Scientist: The target is a MIP18 family-like domain-containing protein from Pseudomonadota: MIRAEAMSEPENATVCDSIRDALRMIIDPELGRNIVDLGLIYDVSVEDGGIAHVTMTTTTKGCPASEYLKEAVRNCVWYVPGVEYAEVRLTYEPAWTPDMMAG

The starting antibody Fv, numbered sequentially along each chain, is: VH: DVQLVESGGGLVQPGGSRKLSCAASGFPFMYFDMHWVRQAPEKGLEWVAYIMFSGNKKYYADTVKGRFTISRDNPKNTLFLQMTSLRSEDTAMYYCARPHSPYSTSELNGAVWGAGTTVTVSS VL: DIQLTQSPASLAVSLGQRVTISCRASESVLYKRKIFLQWYQQKPGQPPKLLIYAASELASGVPARFSGSGSGTDFSLNIHPVEEDDIAMYFCQQTVKRPYTFGGGTKLEIK

Where do they meet?

Colleague: Heavy-chain loops cover the target's M25 to P29 and a helical face bearing Y68, A72 and N75. Light-chain CDR-L1 gathers around target W78. All structures and binding changes here are predictions, not measurements.

Scientist: How would you describe the impact of heavy-chain P to W at position 28, with light-chain K to I at 32 and K to W at 97?

Colleague: Strongly negative, most likely. The mutant has no reliable placement. Heavy-chain P28 normally rests on target Y68, while light-chain K97 has no steady contact. Light-chain K32 hydrogen-bonds to the target backbone at W78, V80 and V83, which isoleucine's side chain cannot do, though any of the swaps could be responsible.

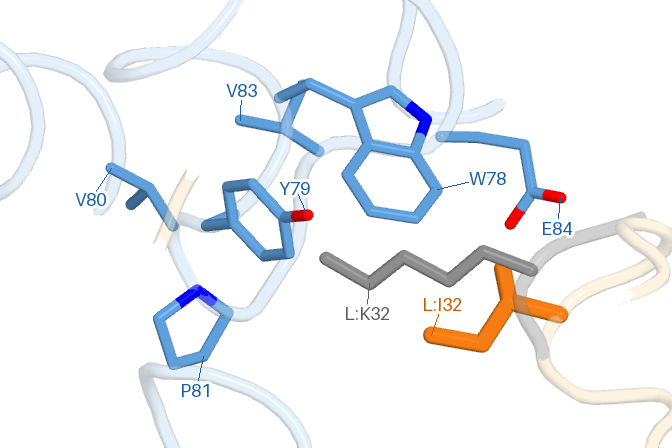
Light-chain K to I at 32, overlaid on the earlier pose near target W78, V80 and V83, with the old side chain gray, the new orange and the target blue. These views use one predicted model apiece and draw its polar contacts as dashes; the text goes by what most predictions agree on, which may be fewer bonds.

Scientist: With heavy-chain Y to K at 31 and S to G at 104, plus light-chain R to G at 33, is binding tightened or loosened?

Colleague: Greatly loosened, by the look of the prediction, and the pose is uncertain. The swaps remove the heavy-chain ring lying against target P29, Y68 and L69, and the light-chain arginine salt-bridged to target E84. Heavy-chain S104 has no stable contact to lose.

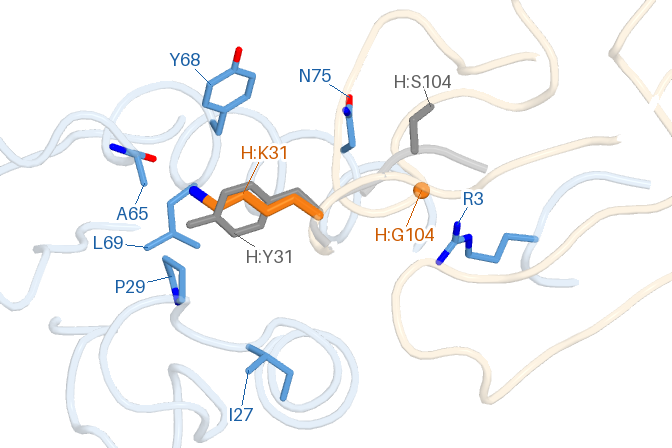
Heavy-chain Y to K at 31 and S to G at 104, overlaid on the earlier pose near target P29, Y68 and L69.

Scientist: Does heavy-chain H to R at 100, with light-chain E to N at 57, improve complementarity?

Colleague: No, predicted binding worsens sharply, and no dependable pose emerges. Neither original residue touches the target consistently, so contacts don't explain it.

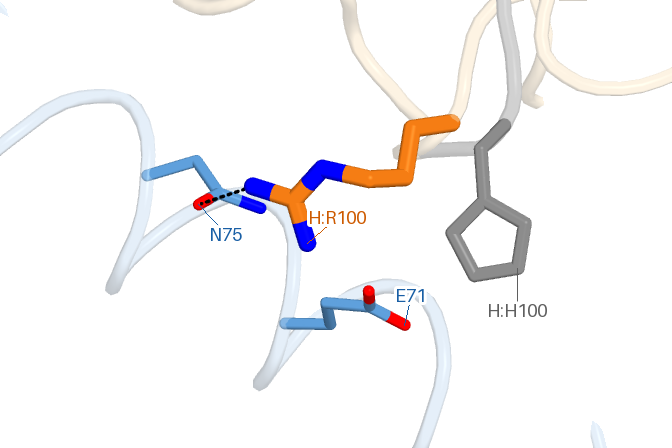
Heavy-chain H to R at 100, with target E71 and N75.

Scientist: What is the impact of light-chain Y to H at 31?

Colleague: Negligible, most likely. Tyrosine touches target I2 and W78, while histidine keeps only W78, suggesting that the I2 contact adds little.

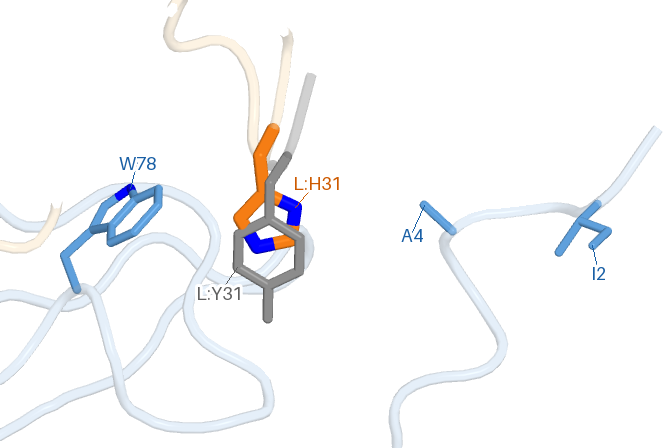
Light-chain Y to H at 31, with target I2 and W78.

Scientist: Do heavy-chain P to M at 102 and light-chain V to I at 96 tighten or loosen binding?

Colleague: They are predicted to loosen it greatly, leaving the placement unresolved. Heavy-chain P102 sits against target Y68 and E71, with a backbone hydrogen bond to N75, while light-chain V96 only grazes target I2. Losing proline's rigidity may unsettle CDR-H3, but that swap isn't isolated.

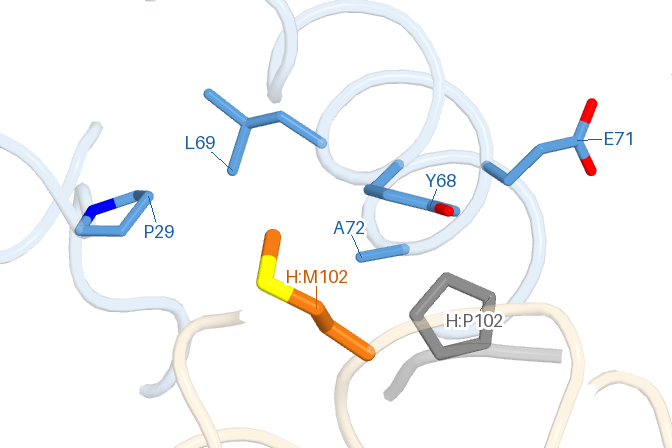
Heavy-chain P to M at 102, with target Y68, E71 and A72.

Scientist: Does light-chain Y to F at 31 improve the fit?

Colleague: No, computed binding is about unchanged. Like histidine, phenylalanine keeps target W78 and gives up I2, so tyrosine's hydroxyl seems dispensable.

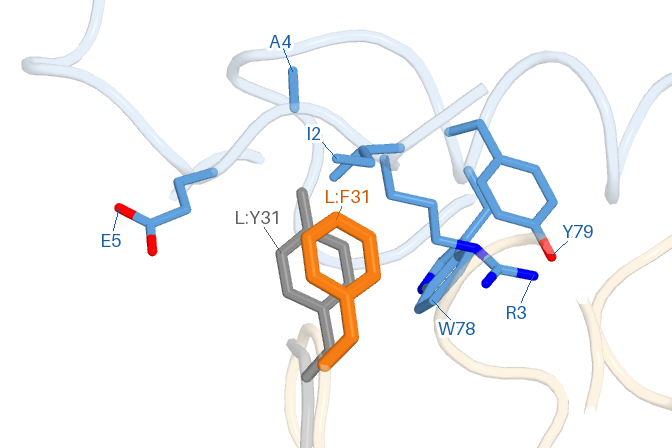
Light-chain Y to F at 31, with target I2, W78 and Y79.

Scientist: How would you describe the impact of heavy-chain P to I at 28?

Colleague: Probably negligible. Isoleucine retains proline's contact with target Y68 and also reaches A65. Either nonpolar side chain appears adequate beside that ring.

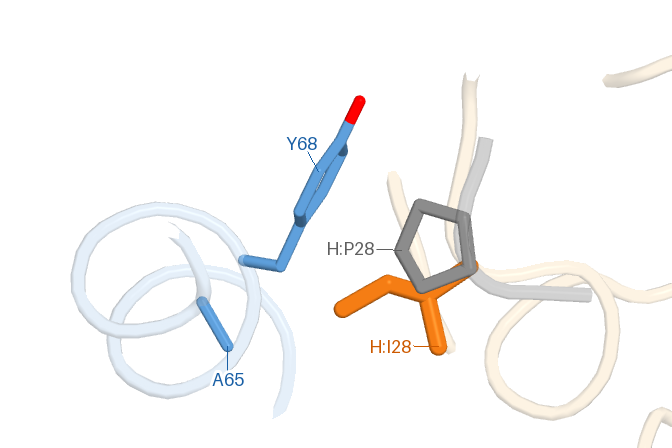
Heavy-chain P to I at 28, with target A65 and Y68.

Scientist: With heavy-chain Y to S at 31, is binding tightened or loosened?

Colleague: Seemingly neither, in the prediction. Serine trades the ring's packing against target P29, Y68 and L69 for a hydrogen bond to Y68. Heavy-chain M30, F32 and P102 also lose contact with target P29, Y68 and E71, respectively. The new bond may compensate, but the contacts don't fully explain this tolerance.

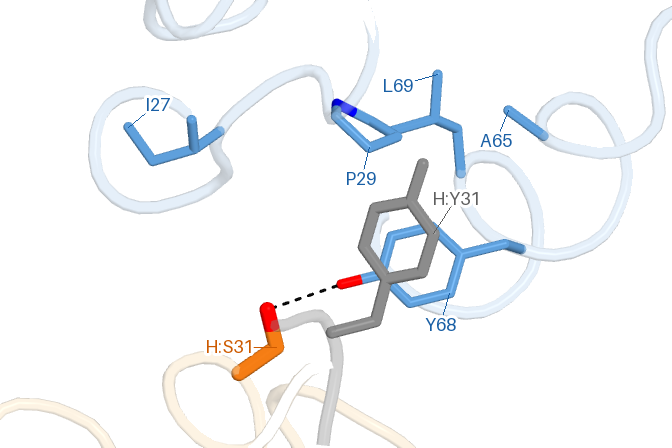
Heavy-chain Y to S at 31, with target P29, Y68 and L69.

Scientist: Do heavy-chain F to I at 32 and F to K at 53, with light-chain K to I at 32, improve complementarity?

Colleague: No, predicted binding is far worse, with no trustworthy pose. The heavy chain loses the rings that meet target Y68 and the greasy M25 and I26. The light chain again loses its backbone-bonding lysine, a recurring suspect, though never swapped alone.

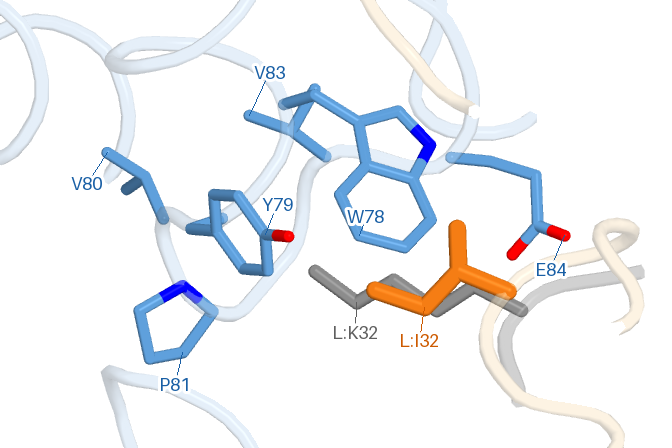
Light-chain K to I at 32, overlaid on the earlier pose near target W78, V80 and V83.

Scientist: What is the impact of heavy-chain S to P at 101, with light-chain Y to N at 31 and E to N at 57?

Colleague: Strongly positive, most likely, and this mutant becomes the incumbent. Heavy-chain S101 brushes target E71 and N75, and proline brushes only N75. Light-chain N31 keeps target W78 but not I2, and N57 stays out of steady contact.

The pose shifts, however. Heavy-chain F27 gains target Y68, and heavy-chain Y31 exchanges P29 for I26 and A72. Heavy-chain P102 loses its E71 contact and N75 bond. Proline may stiffen CDR-H3 in a useful shape, but the credit belongs to the swaps together.

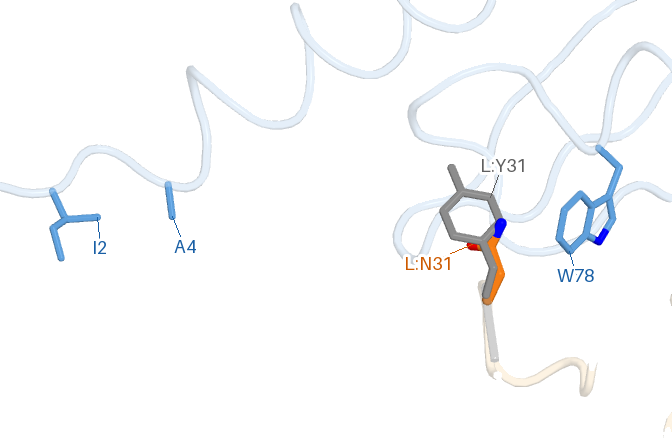
Light-chain Y to N at 31, with target I2 and W78.

Scientist: With heavy-chain H to R at 100 and light-chain R to Y at 98, is binding tightened or loosened?

Colleague: Tightened, by the look of the prediction, so both join the incumbent. Neither position holds the target before or after, but heavy-chain N109 gains a hydrogen bond to target N75, suggesting an indirect effect. Heavy-chain R100 and light-chain N57, unfavorable together earlier, now coexist, so the background evidently matters.

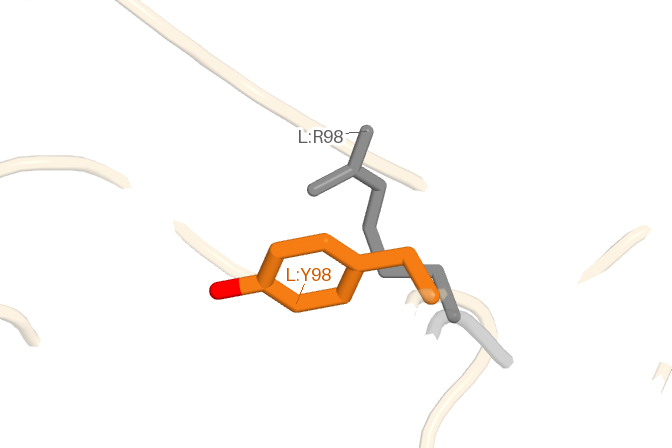
Light-chain R to Y at 98, with no target residue close enough to draw.

Scientist: Does the fit improve with heavy-chain P to A at 28, Y to R at 103 and L to P at 108?

Colleague: No, modelled binding worsens greatly, and the placement becomes unreliable. In the incumbent, heavy-chain Y103 hydrogen-bonds to target N75 and nestles against W78 and Y79. Heavy-chain L108 covers target E67 and Y68, and P28 also meets Y68. Disturbing both ends of this helical face plausibly costs too much.

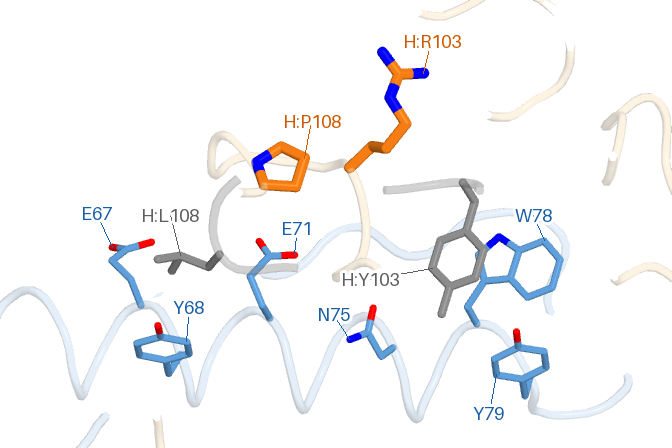
Heavy-chain Y to R at 103 and L to P at 108, overlaid on the earlier pose near target E67, Y68, N75, W78 and Y79.

Scientist: How would you describe the impact of heavy-chain F to W at 32?

Colleague: Strongly negative, most likely. Tryptophan still meets target Y68, but the pose moves. Heavy-chain P101 settles against target N75, while Y103 and N109 lose their hydrogen bonds to it, and light-chain N31 leaves target W78. The larger ring seems to push the interface out of register.

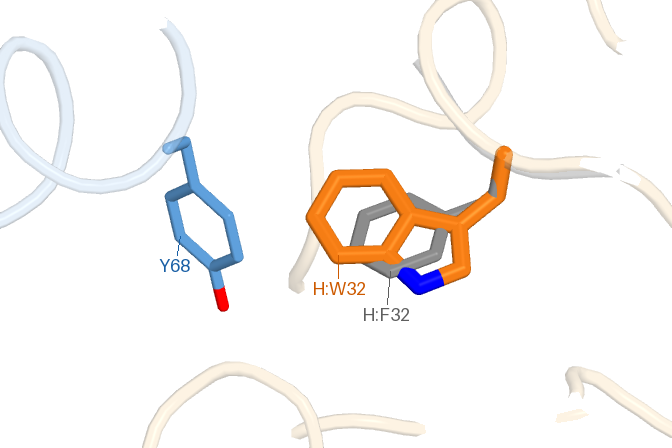
Heavy-chain F to W at 32, with target Y68.

Scientist: Does heavy-chain F to Y at 27 tighten or loosen binding?

Colleague: Neither, as predicted. Both rings lie against target Y68, and the added hydroxyl gains no evident partner.

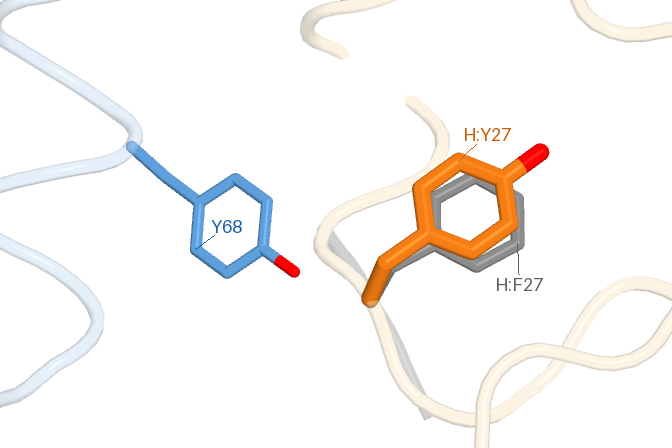
Heavy-chain F to Y at 27, with target Y68.

Scientist: Do heavy-chain F to E at 32 and light-chain N to K at 31 improve complementarity?

Colleague: No, predicted binding worsens. Glutamate loses phenylalanine's contact with target Y68, lysine only skims W78 where asparagine sat against it, and heavy-chain N109 loses its bond to target N75. Charged groups may suit these aromatic surfaces poorly, though the swaps can't be separated.

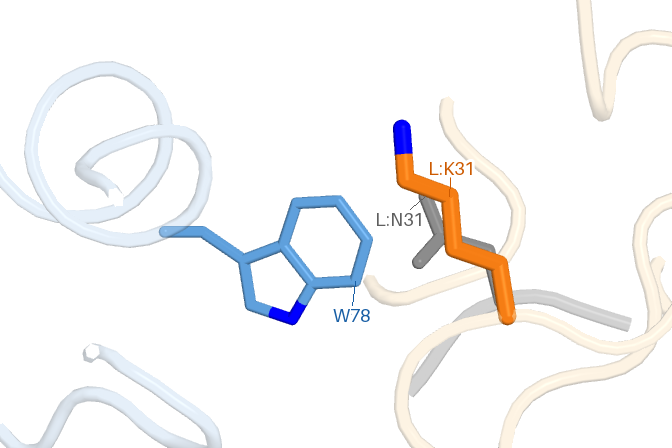
Light-chain N to K at 31, with target W78.

Scientist: What is the impact of heavy-chain G to T at 26?

Colleague: Negligible, most likely. Both residues only graze target Y68, so this edge position apparently has room to spare.

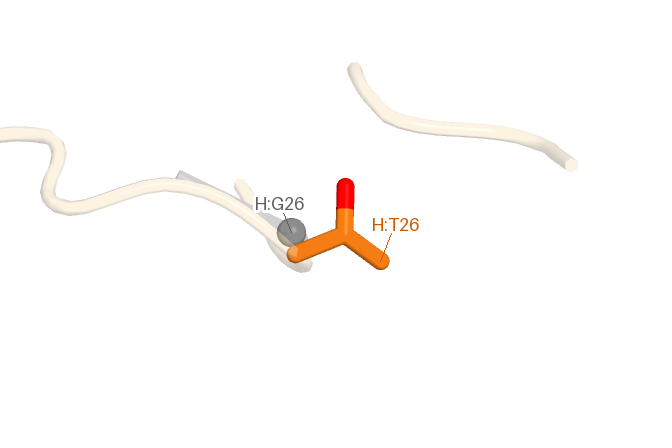
Heavy-chain G to T at 26, with no target residue close enough to draw.

Scientist: With heavy-chain Y to R at 31, S to E at 54 and L to G at 108, is binding tightened or loosened?

Colleague: Much loosened in the prediction, with no settled pose. Heavy-chain Y31 now spans target I26, Y68, L69 and A72, a largely nonpolar patch that may disfavor arginine. Glycine also removes leucine's cover over target E67 and Y68, while heavy-chain S54 is only marginally in contact with target M25.

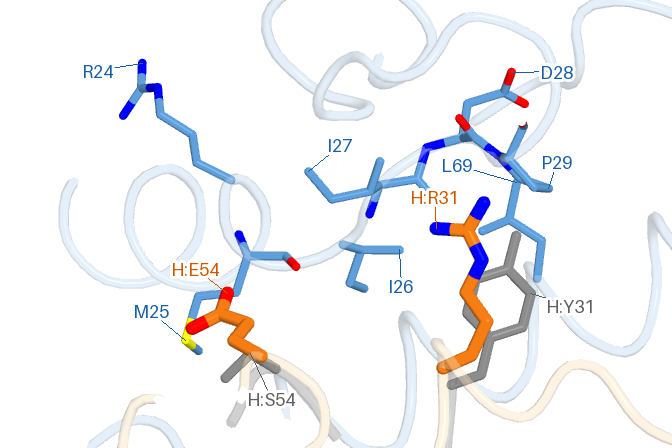
Heavy-chain Y to R at 31 and S to E at 54, overlaid on the earlier pose near target M25, I26 and L69.

Scientist: Does heavy-chain P to F at 99 improve the fit?

Colleague: Yes, predicted binding improves, and the swap is kept. Neither residue steadily touches the target, so contacts don't explain the gain. Phenylalanine might support the base of CDR-H3.

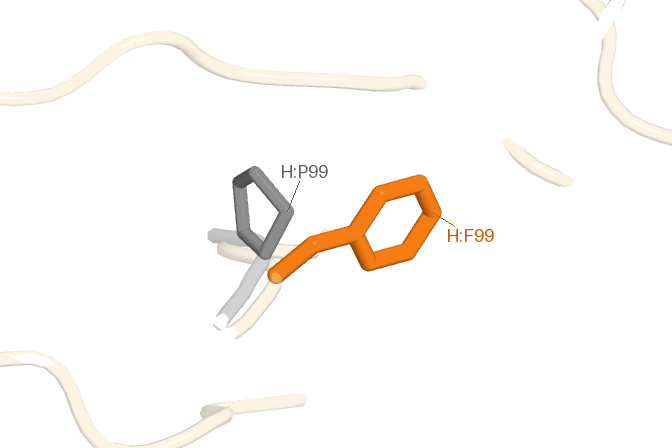
Heavy-chain P to F at 99, with no target residue close enough to draw.

Scientist: Which design comes out best overall?

Colleague: That one, with a confidently modelled interface and far better predicted binding than the start. It carries heavy-chain F99, R100 and P101, and light-chain N31, N57 and Y98: VH: DVQLVESGGGLVQPGGSRKLSCAASGFPFMYFDMHWVRQAPEKGLEWVAYIMFSGNKKYYADTVKGRFTISRDNPKNTLFLQMTSLRSEDTAMYYCARFRPPYSTSELNGAVWGAGTTVTVSS VL: DIQLTQSPASLAVSLGQRVTISCRASESVLNKRKIFLQWYQQKPGQPPKLLIYAASNLASGVPARFSGSGSGTDFSLNIHPVEEDDIAMYFCQQTVKYPYTFGGGTKLEIK

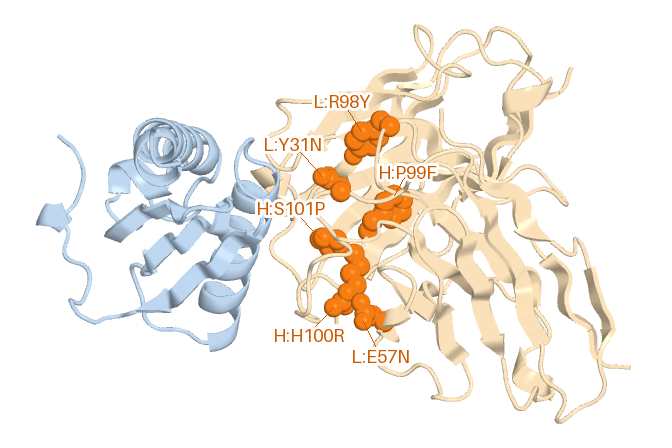
The final complex, with the target pale blue, the binder pale orange and side chains that differ from the start as orange spheres.

Scientist: What does this target want from a binder?

Colleague: The predictions favor ringing target Y68 with aromatic and nonpolar side chains, at heavy-chain 27, 28, 31, 32 and 108, and covering target M25 to P29 with heavy-chain M30, M52 and F53. The target's polar helix residues take hydrogen bonds: N75 from heavy-chain Y103 and N109, and E71 from N109. Light-chain N31, K32 and F36 surround target W78, with the lysine bonding to the backbone of W78 and V83. Changes at heavy-chain 99 to 101 accompany every gain, perhaps by shaping CDR-H3.

The predictions argue against tryptophan at heavy-chain 32. Less certainly, since those swaps come in groups, they disfavor putting charges against the nonpolar patches, stripping heavy-chain Y103 or L108, and replacing light-chain K32 with a hydrophobic residue.